Mutational analysis of a minibinder against RlpA

The target is the endolytic peptidoglycan transglycosylase RlpA from Pseudomonadota.

Target sequence: MWRFLGACALFSLLAGCASEGIIDPHGYNATGGASYYGARHQGKRTASGERFDQNSLTAAHRQLPFGTRVQVTNLDNDRKVVVRINDRGPHTRGRLIDVSRAAAEQLGMLRSGTAQVRVQALDD

Starting binder sequence: SSNMSEEEKEELRKLLERIAPKLRKTIEEIFKEKKSEEAKKLFKEYQDELQYALDENDEYEFYHIIHDLKEYAEEHGQKEEIKKLEKLLKEL

Structure prediction before any mutation:
């Protein structure tokens, strides 16, 4: 047991537990593709353990902590919405965020299915 | 949100009822040779989602289903099904 704690514990705990997969949301600002969840996801558990509700303003992101609030700006029409991160993904290349249907409606992207967006974390 | 009259709702219902069998057939074609348990589950989920969208008179769910299937078909090189899905978007 303790013969593994020296190097593995220090590197693995710092690299694997503290930094791997999750990022500091402070000052976060990124652009990329967005899509939205379809009705087949309603009521299923998200990665946070919360059940998905398409009428709530929520989103999936690969690395932002759950509970992070972000402003999403649709760069095609300048519409904005604030969502709370409660899920992981998307994993498709070029896709930055998947938003709830309620968020997609506010962003004006229901017919297009996708949009180019800016995602900015809020400091609350 | 739409503030549709009853006449507009009925016109939409007729449109979706015309499109639904074409979309259902295209879903069948996309999944025809897919035998994994994941693909069988996804096939059923799309068919159920389509029926839900039709029952709710929900055109935006049709848009979502079509765009989602286009991405799937692109990942699997299914060019003919992509063309059919694009035609359905034009009909909506």

All structures are computed models of target and binder, and all binding outcomes are predictions drawn from them.

In round 1, the combination of S1H, Y52Q, Y60M and Y63W is likely detrimental to binding relative to the starting design. Binder Gln52 loses the packing that tyrosine made against target Ala39, while Met60 and Trp63 keep their predecessors' contacts and His1 makes no stable contact. The lost packing may be responsible, although no mutation is isolated.

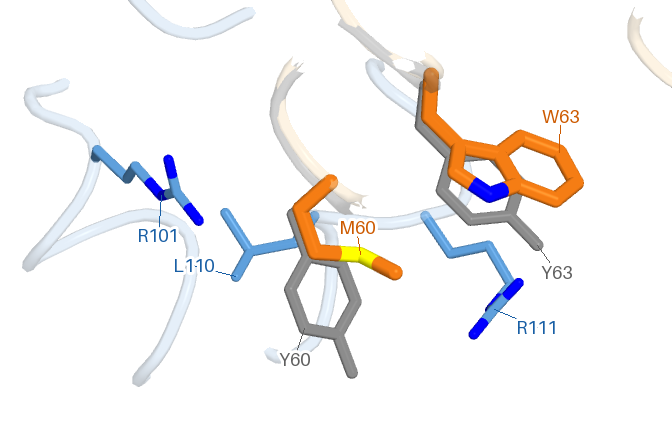
Y60M and Y63W near target Arg101, Leu110 and Arg111, with old side chains gray, new ones orange and target residues blue. The close-ups each come from a single predicted structure, whose polar contacts are dashed; the description keeps to bonds found in a majority of the models.

In round 2, Y46E, E49M, E61I and D68S are expected to lower affinity sharply. No reliable complex is obtained. In the starting design, binder Glu49 and Asp68 form salt bridges with target Arg40, Glu61 pairs with target Arg101, and both glutamates hydrogen-bond to the target's Ala39 backbone. Removing these carboxylates probably leaves the arginines without partners.

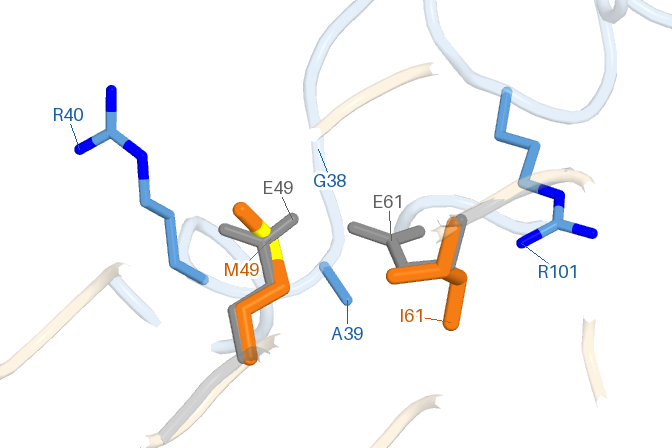
E49M and E61I overlaid on the earlier pose, near target Ala39, Arg40 and Arg101.

Round 3 introduces E75K and K87E, which, per the model, probably impair recognition severely. The variant cannot be placed with confidence, yet neither binder residue had a stable target contact, so the contacts do not explain the result.

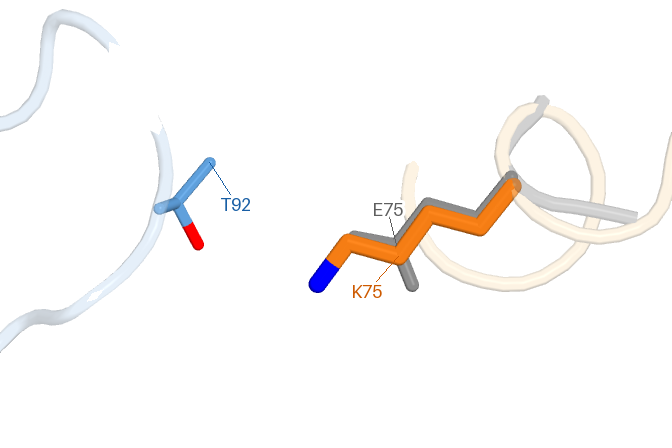
E75K overlaid on the earlier pose, near target Thr92.

In round 4, the predicted effect of E45R, E49P, E61K and D68E is strongly detrimental. Again no dependable pose emerges. Binder Glu45 had paired with target Arg40 and Lys44, and Glu61 with target Arg101, so positive charges here plausibly repel. Pro49 removes another carboxylate and may distort the binder's second helix.

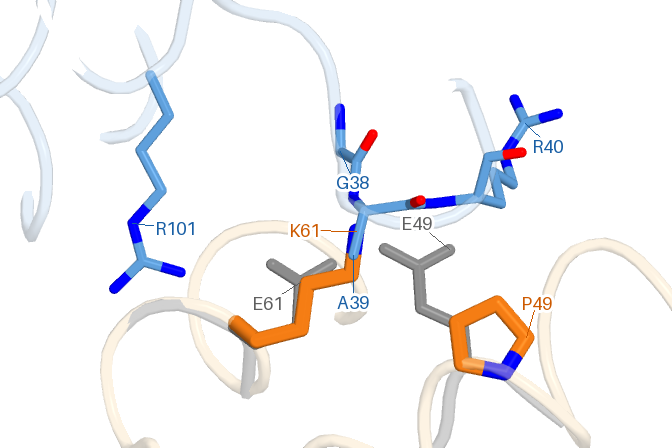
E49P and E61K overlaid on the earlier pose, near target Ala39, Arg40 and Arg101.

In round 5, the E59D and E61F pair is predicted to hurt binding. The shorter binder Asp59 only grazes target Arg111, losing the salt bridge. Binder Phe61 rests against target Ala39 and Arg101 but cannot reproduce the glutamate's hydrogen bond or charge pairing. The starting design remains the best design so far.

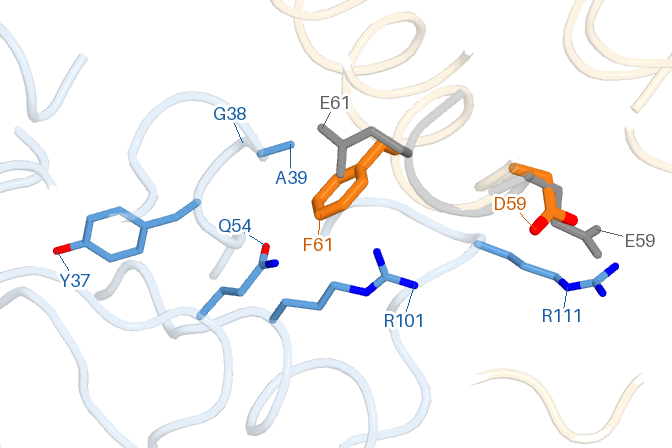
E61F and E59D near target Ala39, Arg101 and Arg111.

For round 6, the model suggests that Y60D and D68E leave affinity much higher than before. Binder Tyr60 lay against target Leu110 and Arg111; Asp60 keeps the leucine contact and forms a salt bridge with the arginine. Binder Glu68 preserves the pairing with target Arg40. The new salt bridge is a plausible cause, though the longer side chain at 68 may contribute. Both mutations are carried forward.

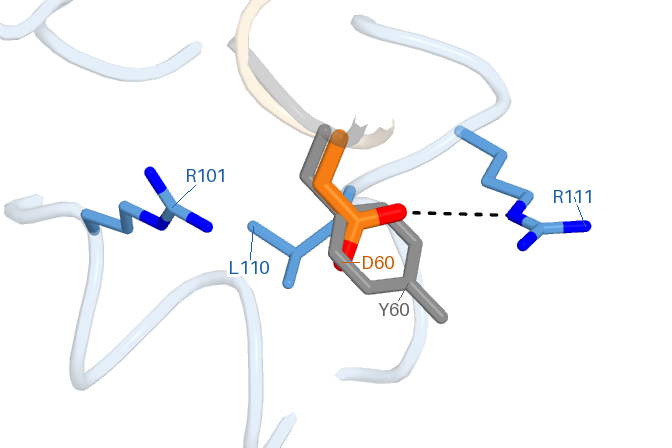
Y60D near target Arg101, Leu110 and Arg111.

In round 7, N3H with I82V is likely neutral for binding relative to the best design so far. Neither binder position, one in the N-terminal loop and one in the fourth helix, engages the target before or after. Neither mutation is kept.

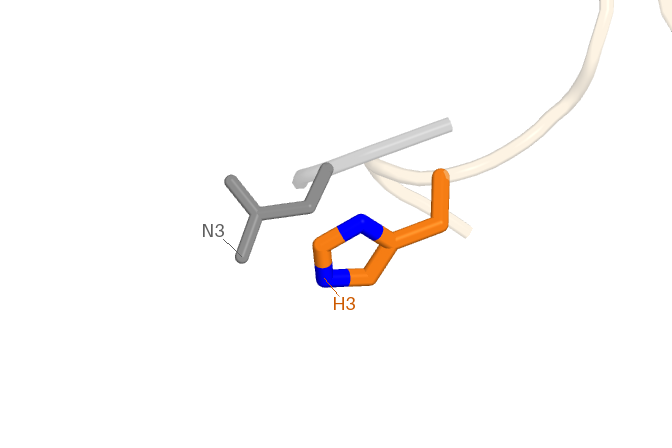
N3H, with no target residue close enough to be drawn.

In round 8, E17K and E75K are expected to leave affinity intact. Binder position 17 stays off the interface, Lys75 gives up a marginal contact with target Thr92, and binder Asp60 gains a salt bridge with target Arg101. The pair is not kept, but lysine at 75 appears tolerable in this background despite round 3.

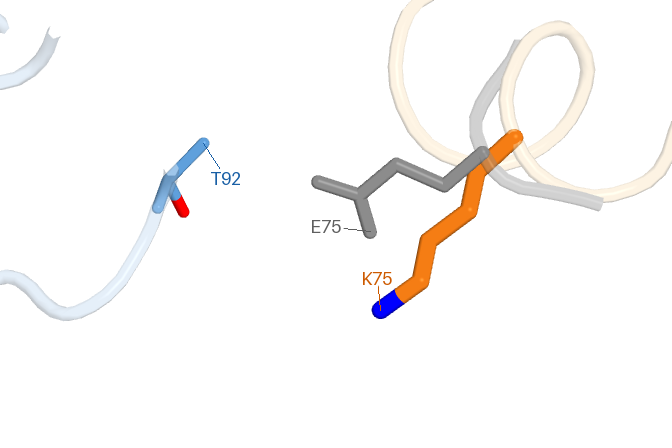
E75K near target Thr92.

Round 9 tests E59R and E75S, which, per the model, probably leave recognition unchanged. Binder Arg59 loses the salt bridge with target Arg111, and Ser75 makes no stable contact. Binder Asp60 may now satisfy Arg111 well enough to make Glu59 dispensable. The best design so far stands.

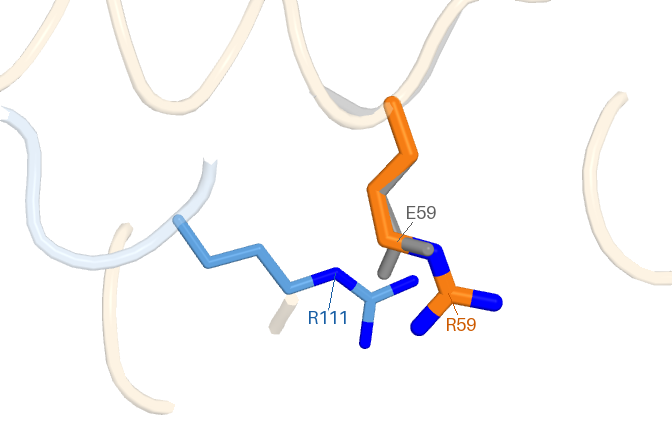
E59R near target Arg111.

In round 10, the computed effect of E59I and I82V is neutral. Binder Ile59 also gives up the salt bridge with target Arg111, and Val82 remains off the interface. This supports a minor role for position 59 in this background, and neither mutation is retained.

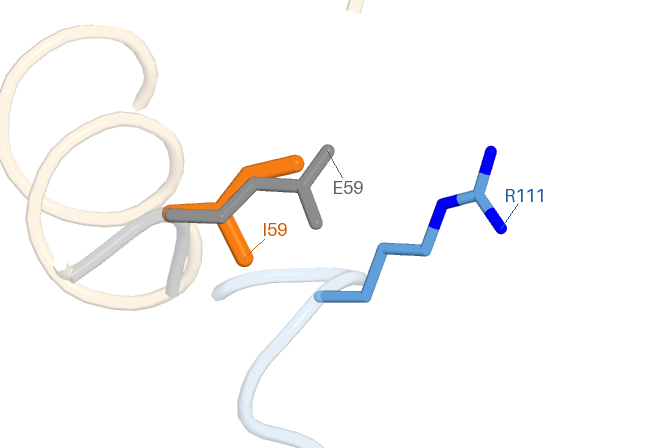
E59I near target Arg111.

In round 11, the set S1E, K14E, K41E and E49W is predicted to hurt binding greatly. Only position 49 contacts the target. Binder Trp49 lies against target Gly38, Ala39 and Arg40 but loses the backbone hydrogen bond and salt bridge. Binder Tyr52 and Glu61 also lose hold of Ala39, suggesting that the bulky ring displaces its neighbors. A new hydrogen bond from binder Glu68 to the target's Gly38 backbone does not appear to compensate.

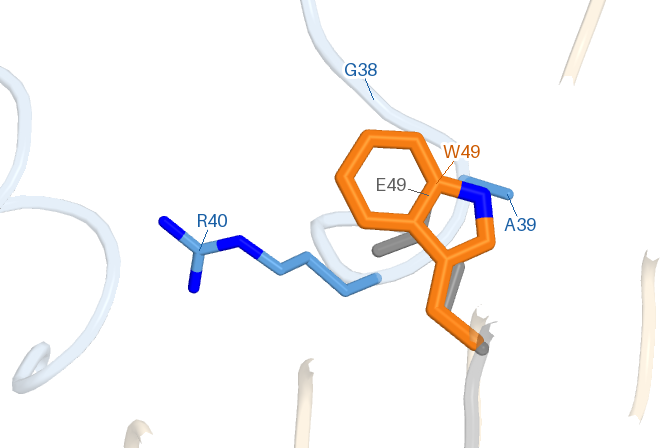
E49W near target Gly38, Ala39 and Arg40, with the old binder overlaid on the new pose.

For round 12, the model suggests that E17K, E33N, Y46L and D60E leave affinity higher than before. Binder Glu60 makes the same contacts with target Leu110 and Arg111 as aspartate did, Leu46 touches target Arg40 less than tyrosine did, and positions 17 and 33 lie off the interface. Glutamate's longer reach might improve the salt bridge, but the contacts do not establish a cause. All four mutations are carried forward.

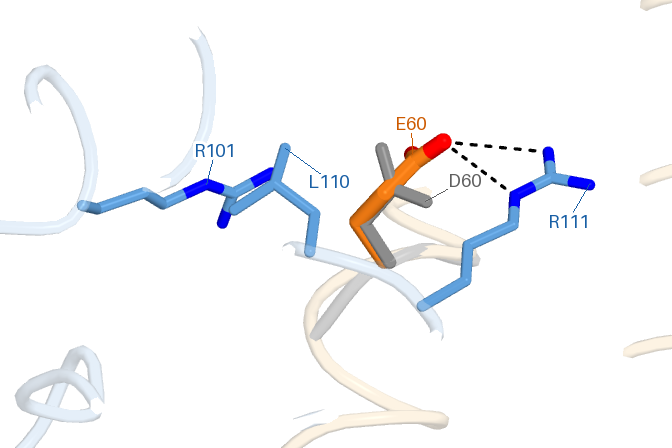
D60E near target Arg101, Leu110 and Arg111.

In round 13, the combination of E49Q, Y52F, Y63A and E75V is likely highly detrimental to binding relative to the best design so far. Binder Gln49 hydrogen-bonds to target Arg40 but loses the salt bridge and the bond to the target's Ala39 backbone. Phe52 no longer packs against Ala39, Ala63 scarcely reaches target Arg111, and binder His64 loses its hydrogen bond to target Gly38. The loss of charge at 49 is therefore only one candidate cause.

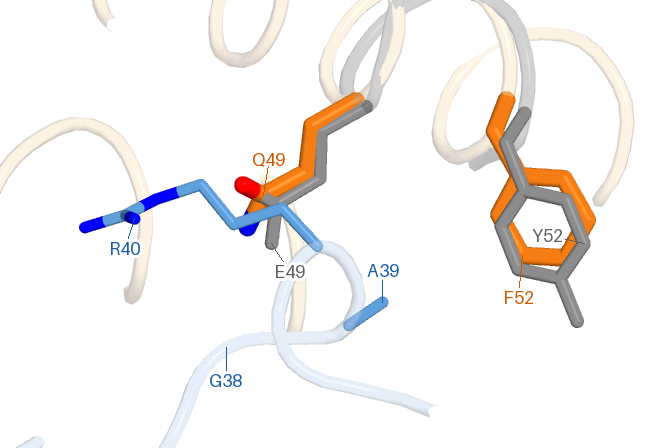
E49Q and Y52F near target Gly38, Ala39 and Arg40.

In round 14, F43Y, L46Y, E60D and Y63F are expected to lower affinity. Binder Asp60 and Phe63 keep the existing contacts, Tyr46 regains packing against target Arg40, and Tyr43 makes no stable contact. No lost contact explains the decline, although the variant reverses two of the round 12 mutations.

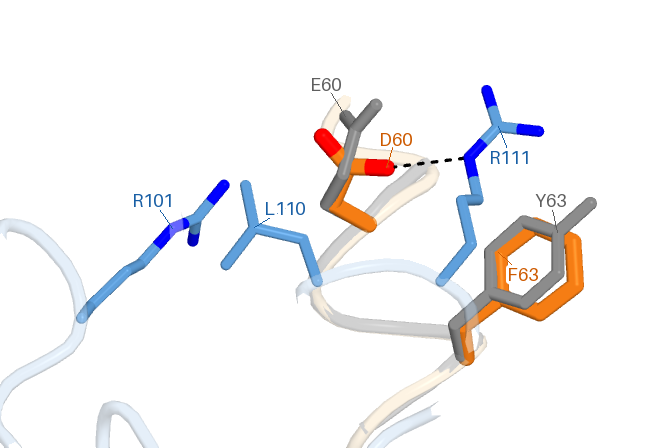
E60D and Y63F near target Arg101, Leu110 and Arg111.

Round 15 introduces E49K and E60R, which, per the model, probably impair recognition severely. No credible pose is found. The two binder glutamates had paired with target Arg40 and Arg111, so reversing both charges presumably turns attraction into repulsion.

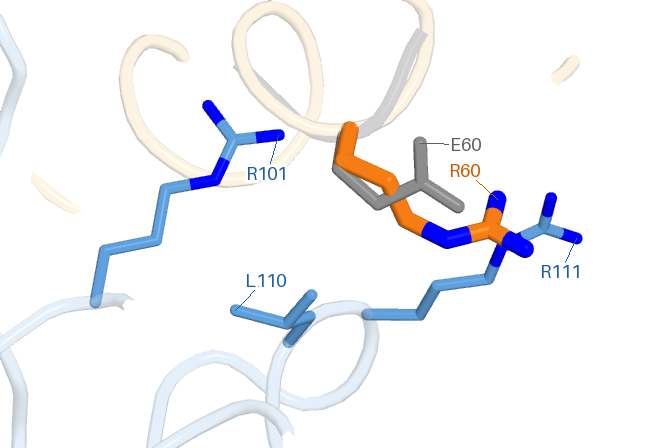
E60R overlaid on the earlier pose, near target Arg101, Leu110 and Arg111.

In round 16, the predicted effect of N3E, L46Y, E49W and E60D is strongly unfavorable. As in round 11, binder Trp49 trades polar bonds for packing, and binder Glu61 loses contact with target Ala39. Binder Asp60 pairs with target Arg101 and Arg111 but leaves Leu110. The recurring pattern points to tryptophan as a poor fit at 49.

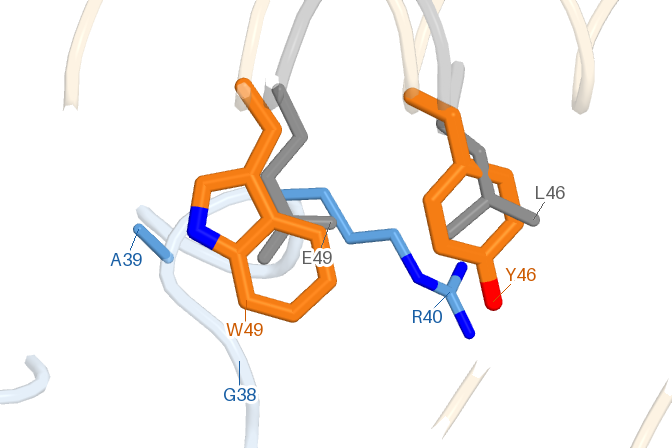
E49W and L46Y near target Gly38, Ala39 and Arg40.

In round 17, the E49Y and E60W pair is predicted to hurt binding substantially. Binder Tyr49 keeps a hydrogen bond to the target's Ala39 backbone and Trp60 packs against target Leu110 and Arg111, but both positions lose their salt bridges. Binder Glu45 and Glu59 also lose theirs to target Lys44 and Arg111, respectively. Aromatic packing, even with a new hydrogen bond from binder Tyr63 to Arg111, seems a poor substitute for charge pairing.

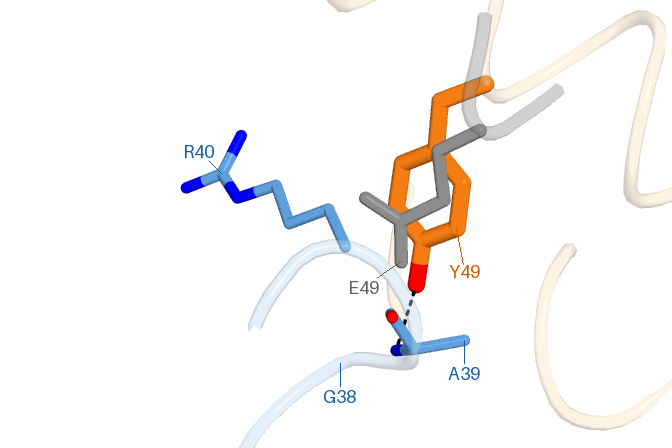
E49Y near target Gly38, Ala39 and Arg40.

For round 18, the model suggests that K17E, I19V, E45D and L46Y leave affinity lower than before. Binder Asp45 keeps the salt bridge with target Lys44 but loses that with Arg40, perhaps because it is shorter. Binder Tyr46 packs against Arg40 again, and binder Lys41 comes close to the like-charged Lys44. Positions 17 and 19 make no stable contact.

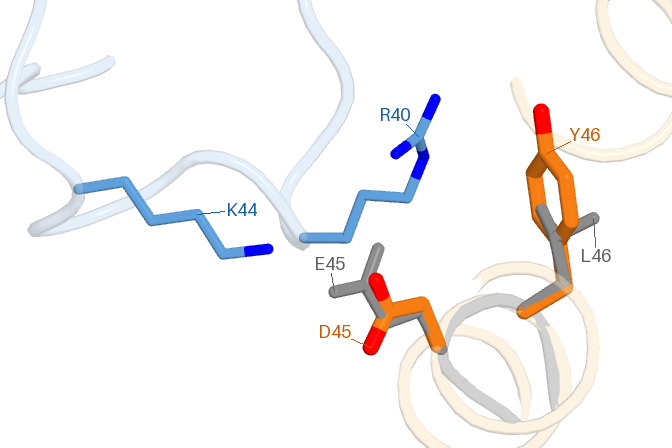
E45D and L46Y near target Arg40 and Lys44.

The best design overall is that of round 12, which carries E17K, E33N, Y46L, Y60E and D68E. It has a confidently modeled interface and is predicted to bind much better than the starting design.

Final binder sequence: SSNMSEEEKEELRKLLKRIAPKLRKTIEEIFKNKKSEEAKKLFKELQDELQYALDENDEEEFYHIIHELKEYAEEHGQKEEIKKLEKLLKEL

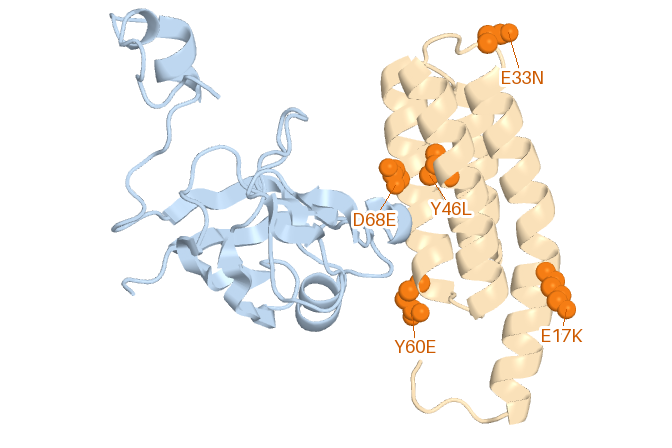
The final complex, with the target pale blue, the binder pale orange and side chains that differ from the start shown as orange spheres.

The predictions favor a binder whose second and third helices present carboxylates to the target's basic residues. Binder Glu45, Glu49 and Glu68 surround target Arg40, with Glu45 also reaching Lys44. Binder Asp58 and Glu61 pair with target Arg101, Glu60 with Arg111, and Glu71 with Arg95. Glutamate is most consistently favored at 49 and 61, where it also hydrogen-bonds to the target's Ala39 backbone: every variant replacing either fares worse, though always alongside other mutations. Both improved designs have an acid at 60, whereas 59 tolerates arginine or isoleucine once that acid is present.

Binder Tyr52 and Tyr63 supply packing against target Ala39 and Arg111, and variants that replace them fare worse. Binder His64 and His67 hydrogen-bond to the target backbone at Tyr36 and Gly38 and at Arg111 and Ser112, respectively, but are never mutated. The predictions argue against positive charge at binder positions 45, 49, 60 and 61, aromatic rings in place of the acids at 49, 60 and 61 and, more tentatively, shortening Glu45 or restoring tyrosine at 46.